The target is a carboxymuconolactone decarboxylase family protein from Roseobacteraceae, possibly just one domain of it. Its site is a patchwork of helices and loops, mixing hydrophobic side chains with acidic groups and exposed backbone.

Target sequence: MTHSVSWIEDDTPVESFLTEEMRQEVCRDDGTLHRLYQALSPWPSAILPVHKFYQAILHAPDAPLDLHNAEFVATYVAILNHCIYARAHHGENFCATAPDRHKAEQVLAVLEQGDLQSDVLSDRQRAIALYTRKLSHTPETMTRENIDALTATGLSAAEIVHVNQITASFAYWTRMINGLGITLGDEAIGLETTTLTDIMEGQPNG

Starting binder, a 76-residue minibinder: MVTFGPLTFDSREEARAALREALAAYRATPSPDWPEGSPEDREKEVDPDATPEEKAAQRAYLDRVLRELIQQLGPP

Predicted structure:
């Protein structure tokens, strides 16, 4: 019995739609389509547009938030929406960009518990997390005061927009992933292509 | 051959090695949320004697390098 990447059974031959641009942007090193995008194979014209959306929001070279803080926001949305797939990838990226991995793991534990008043969080992390949680859970209750609270902690207008855009885009990603039942499989986790086994055995990043 | 913005590499393996080196340097460089950087990556810090302003600029440069490599290499 073959295990599917998602709850959707799919016989679409990847070769029938795989372009050279797709090989460069959405395939793994071994040339196979990234697991996330394999789940979209029944409607493959969606793959490149959503991939470019992902890159534009999280990985823009001129991103206002640095990568570590951008991954903080993405990971917290994954925690809030109970998305195991996104939590695994972006949680590892958050830890891999942290100078002290054990401290970063404590931050993630605090976020999992919802203990946003913990001293483990920096003032910036707390302000971002409070905004992200409210926008994720009760978007209809947002007010100007929510923006003013971020400004008061020293975030720039561009950084605030970036927090907003990462939060909204990862609401999209986590819903897509959970709605299709996409699982991790044997995919390498995170930016360094570190496997889950490598992480649990304490292999260094870099 | 894999080509990145201001960075050019002969292969994807070389580009991934560059990503790992940039990531280690990024962890080593102090930032407001991590003022001491990473002791485990100390040897990878670009310029340990730089001023705080220069270290911030180095980290911003490394952040940009990481993002360009990620965009050009694609997801892991």
């Amino acid at each position: 019995m073959t295990h599917s990447v998602s709850w959707i059974e799919d016989d679409t031959p990847v070769e029938s739609f795989l372009t050279e641009e797709m090989r460069q942007e959405v395939c793994r090193d071994d040339g196979t389509l990234h697991r996330l995008y394999q789940a979209l194979s029944p409607w493959p014209s969606a793959i490149l547009p959503v991939h470019k959306f992902y890159q534009a929001i999280l990985h823009a070279p001129d991103a206002p938030l640095d990568l570590h803080n951008a991954e903080f926001v993405a990971t917290y949305v994954a925690i809030l929406n109970h998305c195991i797939y996104a939590r695994a990838h972006h949680g590892e990226n958050f830890c891999a960009t942290a100078p002290d991995r054990h401290k970063a793991e404590q931050v993630l534990a605090v976020l999992e518990q919802g203990d946003l008043q913990s001293d483990v969080l920096s003032d910036r992390q707390r302000a971002i997390a409070l905004y992200t949680r409210k926008l994720s859970h009760t978007p209809e209750t947002m007010t100007r005061e929510n923006i003013d609270a971020l400004t008061a902690t020293g975030l720039s207008a561009a950084e605030i927009v970036h927090v907003n855009q990462i939060t909204a885009s990862f609401a999209y990603w986590t819903r897509m992933i959970n709605g299709l039942g996409i699982t991790l499989g044997d995919e390498a986790i995170g930016l360094e292509t570190t496997t889950l086994t490598d992480i649990m055995e304490g292999q260094p990043n870099g | 051959m894999v080509t990145f913005g201001p960075l050019t590499f002969d292969s994807r393996e070389e580009a991934r090695a560059a990503l790992r080196e940039a990531l280690a340097a990024y962890r080593a460089t102090p930032s407001p949320d991590w003022p001491e950087g990473s002791p485990e990556d100390r040897e990878k810090e670009v310029d340990p004697d730089a001023t705080p302003e220069e270290k911030a600029a180095q980290r911003a440069y490394l952040d940009r390098v990481l993002r360009e490599l990620i965009q050009q290499l694609g997801p892991p």

All the structures and binding effects here are computed, and none is measured. Each design mutates the baseline, the best binder so far.

We begin in the binder's second helix, with Leu66 to Phe and Ile70 to Phe. This variant will presumably bind far more weakly than the baseline. The original side chains rest against the target, Leu66 on Leu67 and Ile70 on His59 and Leu191. The mutant cannot be placed reliably, so crowding by the rings is only a guess.

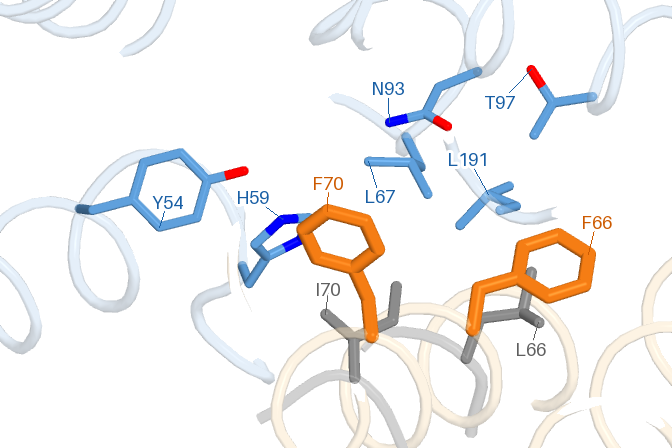
Leu66 to Phe and Ile70 to Phe near target His59, Leu67 and Leu191, with old side chains gray, new ones orange and target residues blue. These views use one predicted model apiece and draw its polar contacts as dashes; the discussion ignores those that don't recur across predictions.

Next is Leu66 to Ile alone, and its predicted effect on binding is an improvement. The contacts do not explain it: isoleucine only grazes target Leu67, and binder Asp33 loses its hydrogen bond to target Asn69. This becomes the baseline.

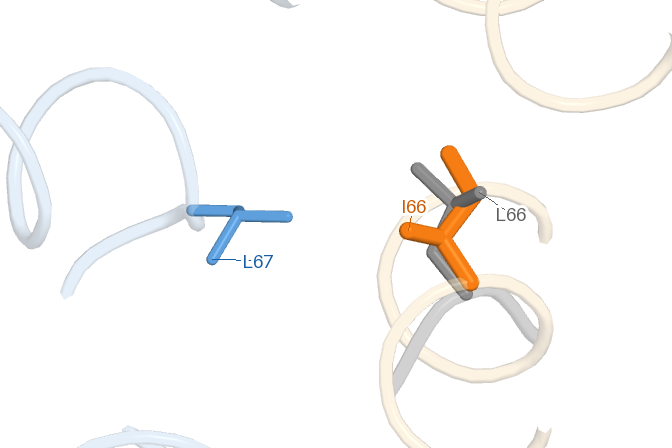
Leu66 to Ile beside target Leu67.

With Pro75 to Leu and Pro76 to Trp at the binder's C-terminus, modelled binding appears greatly enhanced. The prolines lay against target His34 and Thr193. Now the pose shifts, Leu75 meets target Leu191, and Trp76 settles among target His34, Leu36, Tyr37, Tyr54 and His89, hydrogen bonding to Glu187 and, through its own backbone, to Tyr54 and His59. An indole suits such an aromatic pocket, though the mutations share the credit. Both carry forward.

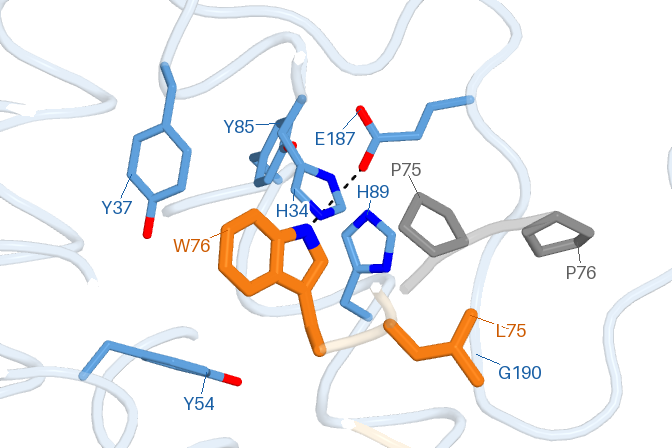
Pro75 to Leu and Pro76 to Trp, the old binder overlaid on the new pose, near target His34, Tyr37, Tyr54 and His89.

Ser38 to Asp with Gly74 to Arg, both in loops, is likely detrimental to binding. Asp38 stays against target Pro99 but loses the serine's hydrogen bond to its backbone. Arg74 keeps the glycine's backbone bond to target His34 and adds a bond to Cys27, while binder Arg16 loses its salt bridge to target Asp29. The losses may outweigh the gains, and the baseline stands.

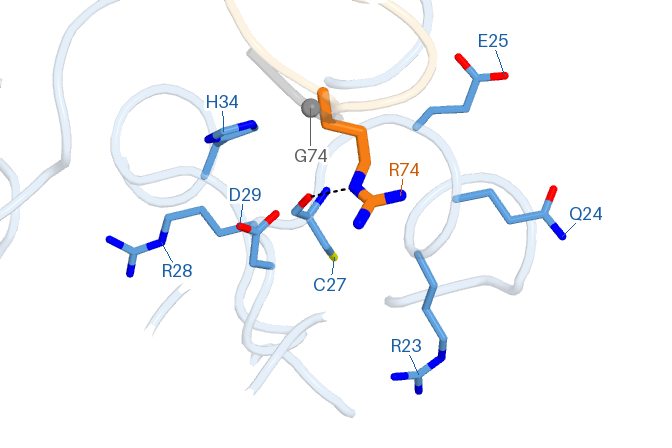
Gly74 to Arg near target Cys27, Asp29 and His34.

Together, Glu13 to Asp, Leu19 to Ala and Leu75 to Ile are predicted to compromise affinity severely. Position 13 makes no lasting contact either way, and Ile75 still lies on target Leu191, adding Gly190. Ala19, in the first helix, no longer reaches Leu191 as the leucine did. That lost hydrophobic cover is a plausible cause, although binder Arg16 again loses its salt bridge.

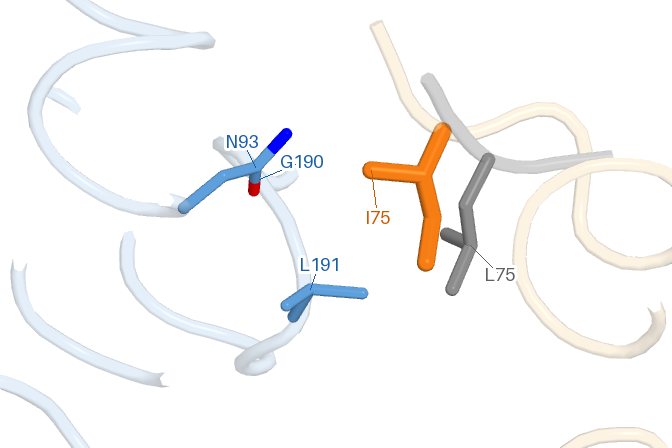
Leu75 to Ile beside target Gly190 and Leu191.

For the binder carrying Thr29 to Tyr, Ile66 to Leu, Gln71 to Arg and Gly74 to Arg, computed association is favored over the baseline. Position 29 stays off the target, Leu66 packs against target Leu67 as the isoleucine by now did, and position 71 still just brushes target Gln55. Arg74 trades the His34 bond for hydrogen bonds to the backbone of target Gln24 and Cys27, packing on Glu25, and the Asp29 salt bridge that binder Arg16 gives up. Arginine suits this acidic patch, but it also featured in a design that fared worse, so context seems to matter. All four mutations enter the baseline.

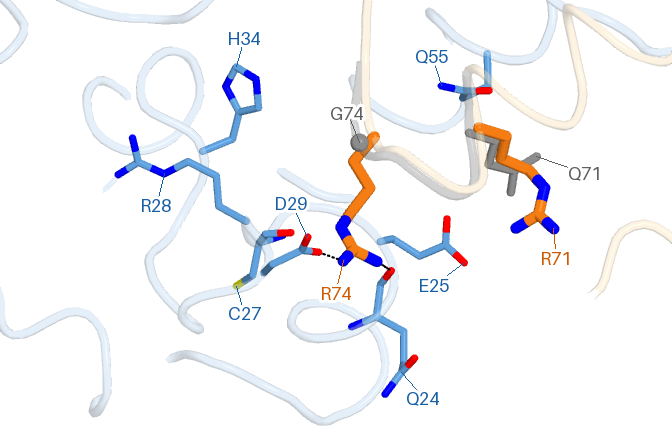
Gln71 to Arg and Gly74 to Arg near target Gln24, Glu25, Cys27, Asp29 and Gln55.

A variant with Thr3 to Asp, Ala24 to Arg and Ser38 to Asp will presumably bind on par with the baseline. Position 3 remains clear of the target, and Arg24 gains only a glancing contact with target Met200. Asp38 again gives up the hydrogen bond to target Pro99, which suggests that bond is dispensable here. None is kept.

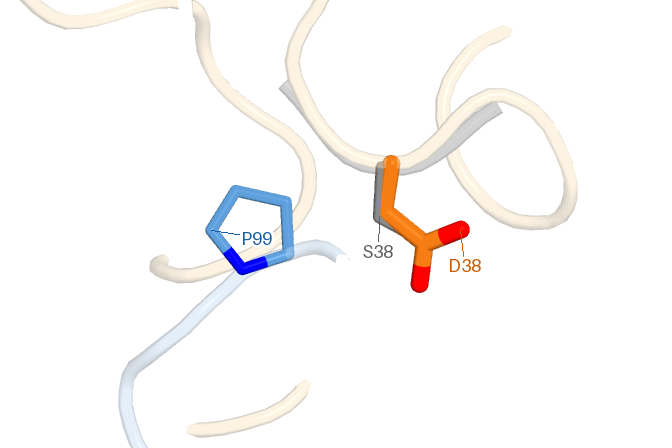
Ser38 to Asp beside target Pro99.

The predicted effect of Glu13 to Ala is neutral. Neither side chain at this first-helix position engages the target steadily, so removing the charge seems to cost little. The baseline keeps its glutamate.

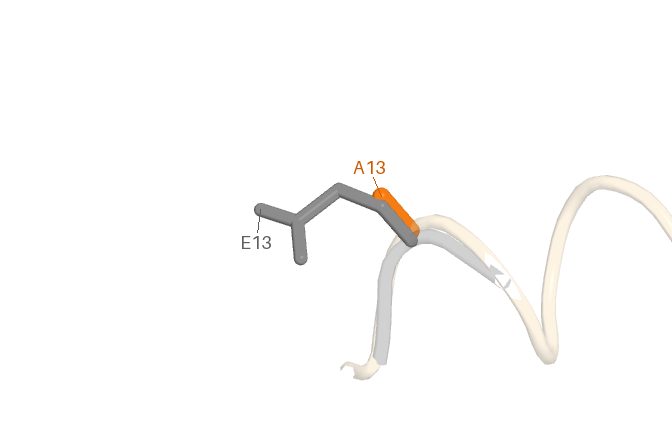
Glu13 to Ala, with no target residue close enough to draw.

With Leu23 to Val, Pro32 to Leu and Asp63 to Trp, modelled binding appears sharply diminished. Leu23 spanned target Thr97, Leu191 and Glu192, whereas the shorter valine touches only Thr193. Leu32 loses the proline's light contact with target Arg124. Trp63 leans on target His59 and Leu67 but drops the aspartate's hydrogen bond to the Leu67 backbone. Lost packing and lost polar pairing could both contribute.

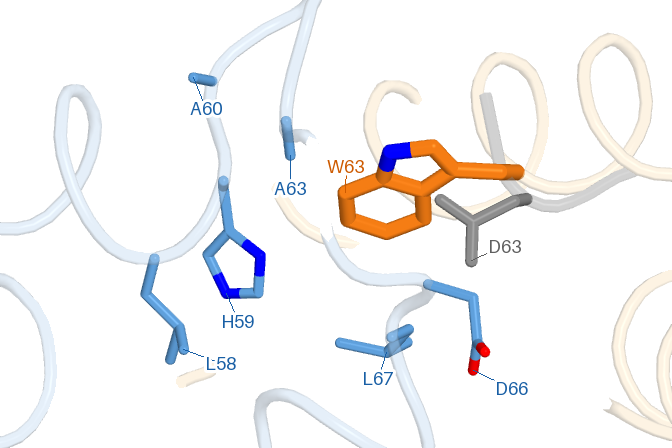
Asp63 to Trp near target His59, Asp66 and Leu67.

The combination of Arg12 to Gln, Leu23 to Arg and Asp33 to Ser is likely very detrimental to binding. Gln12 reduces a salt bridge with target Asp29 to a hydrogen bond. Arg23 leaves the leucine's patch around target Thr97 and Leu191 for Ala96. Ser33 only skims target Asn69 and Ser122, to which the aspartate was hydrogen bonded. Each mutation gives something up, so the blame cannot be apportioned.

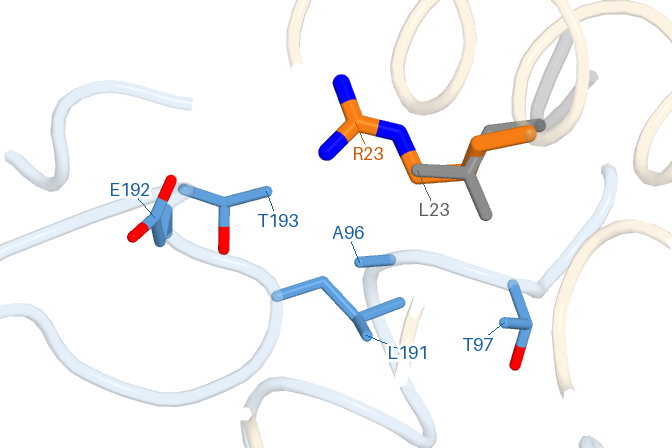
Leu23 to Arg near target Ala96, Thr97 and Leu191.

Arg59 to Leu, in the second helix, is predicted to compromise affinity. The arginine forms a salt bridge with target Asp66, which leucine hardly reaches and cannot pair with. Binder Asp33 picks up a salt bridge to target Arg124, apparently without compensating. As a single mutation, this is good evidence for keeping the arginine.

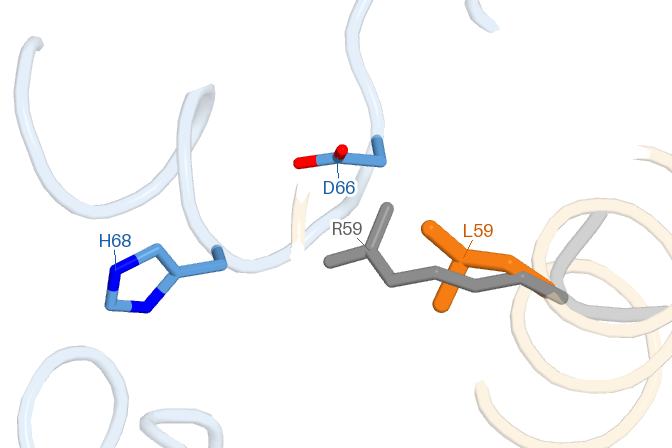
Arg59 to Leu near target Asp66 and His68.

For the binder carrying Tyr26 to His, Leu66 to Phe and Arg71 to Lys, computed association is strongly disfavored. Tyr26 reaches from the first helix to hydrogen bond with the backbone of target Leu67 and His68 while resting on Thr97; the shorter histidine merely grazes target Asp66. Phe66 retains contact with target Leu67, and Lys71 exchanges a brush with Gln55 for packing on His59. Losing the tyrosine's bonds is a likely cause, but Phe66 has now appeared in two poor designs and is also suspect.

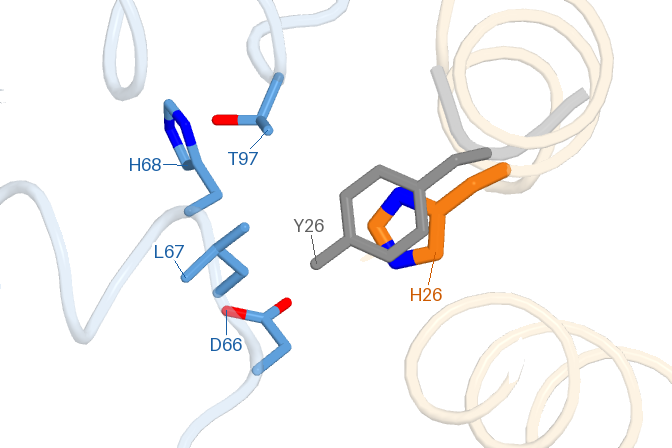
Tyr26 to His near target Asp66, Leu67, His68 and Thr97.

On its own, Thr3 to Asp will presumably leave binding level with the baseline. This loop position holds no steady contact before or after. Binder Asp33 loses its bond to target Asn69, seemingly at little cost, and the baseline is unchanged.

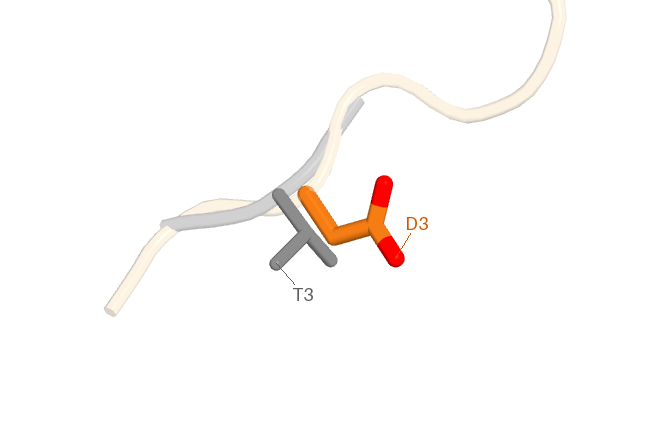
Thr3 to Asp, with no target residue close enough to draw.

The predicted effect of Ala24 to Arg with Ser38 to Asp is neutral. Position 24 stays off the target, and Asp38 keeps the packing on target Pro99 without the hydrogen bond. Both positions look tolerant of these charges, though neither mutation is adopted.

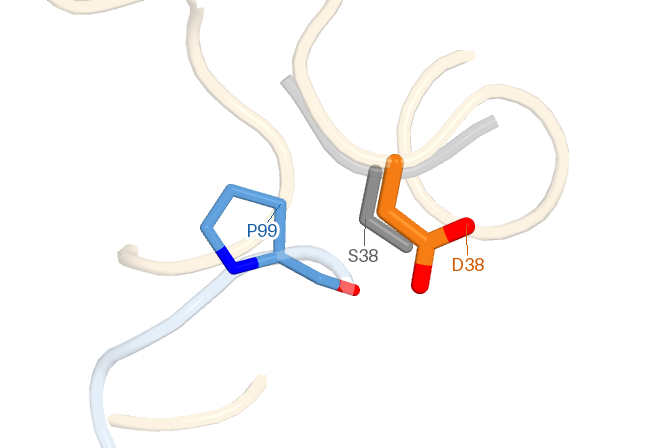
Ser38 to Asp next to target Pro99.

With Asp41 to Leu, Glu45 to Tyr and Asp47 to Ser, modelled binding appears enhanced. None of these loop positions touches the target steadily, before or after. Elsewhere, binder Arg27 switches its hydrogen bonding from the backbone of target Ala96 to that of Ala98 and Pro99. Shedding negative charge might help against an acidic site, or the loop may settle differently; the contacts cannot say. This becomes the baseline.

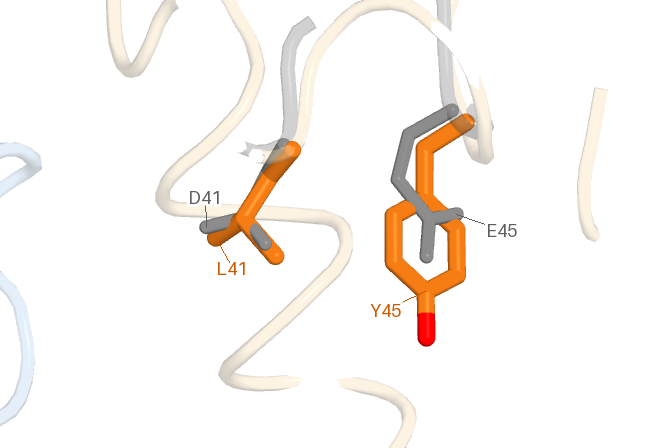
Asp41 to Leu and Glu45 to Tyr, with no target residue close enough to draw.

Arg12 to Phe with Leu23 to Ser is likely detrimental to binding. Phe12 still lies against target Asp29 but forfeits the salt bridge. Ser23 hydrogen bonds to the backbone of target Ala96 and abandons Thr97 and Leu191. As with valine and arginine there, losing the leucine's packing may be the cost, though position 23 is never changed alone.

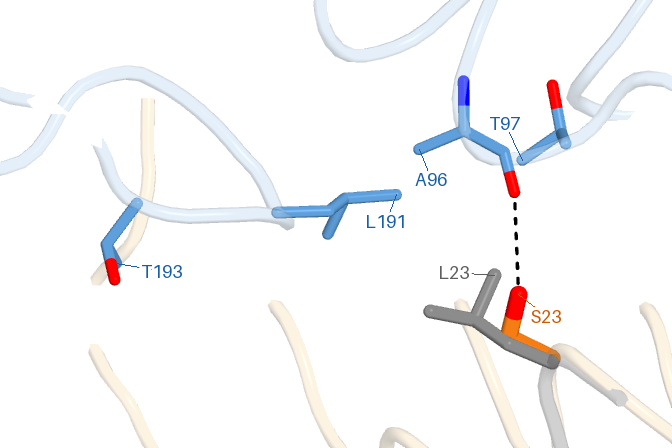
Leu23 to Ser near target Ala96, Thr97 and Leu191.

The best design is therefore the one that introduces Leu41, Tyr45 and Ser47, and it also carries Tyr29, Arg71, Arg74, Leu75 and Trp76. It is predicted to bind far better than the start, with a confidently modelled interface.

Final binder: MVTFGPLTFDSREEARAALREALAAYRAYPSPDWPEGSPELREKYVSPDATPEEKAAQRAYLDRVLRELIRQLRLW

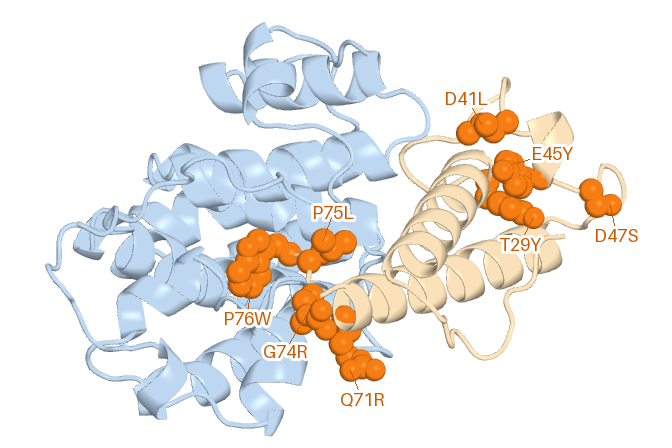
The final complex, with the target pale blue, the binder pale orange and side chains that differ from the start as orange spheres.

The predictions favor a binder that fills the target's pocket around His34, Tyr37, Tyr54 and His89 with Trp76, and covers target Leu191, Thr97 and Leu67 with aliphatic side chains: leucine at binder positions 19, 23 and 75, isoleucine at 70, and leucine or isoleucine at 66. They favor arginine facing the target's acids, most clearly at 59 opposite Asp66, and more tentatively at 12 and 74 around Asp29. Binder Tyr26 and Asp63 supply hydrogen bonds to the target backbone at Leu67, and Asp33 pairs with target Asn69 and Ser122. Binder Trp34 and Arg67 also hold the interface throughout but are never varied. Positions 3, 13, 24 and 38 look tolerant, and fewer acidic residues at 41, 45 and 47 may help.

The changes to avoid, judging mostly from combined mutations, are bulky rings at 63, 66 and 70, smaller or polar replacements for the leucines at 19 and 23, a shorter side chain at 26, and removal of the arginines at 12 and 59.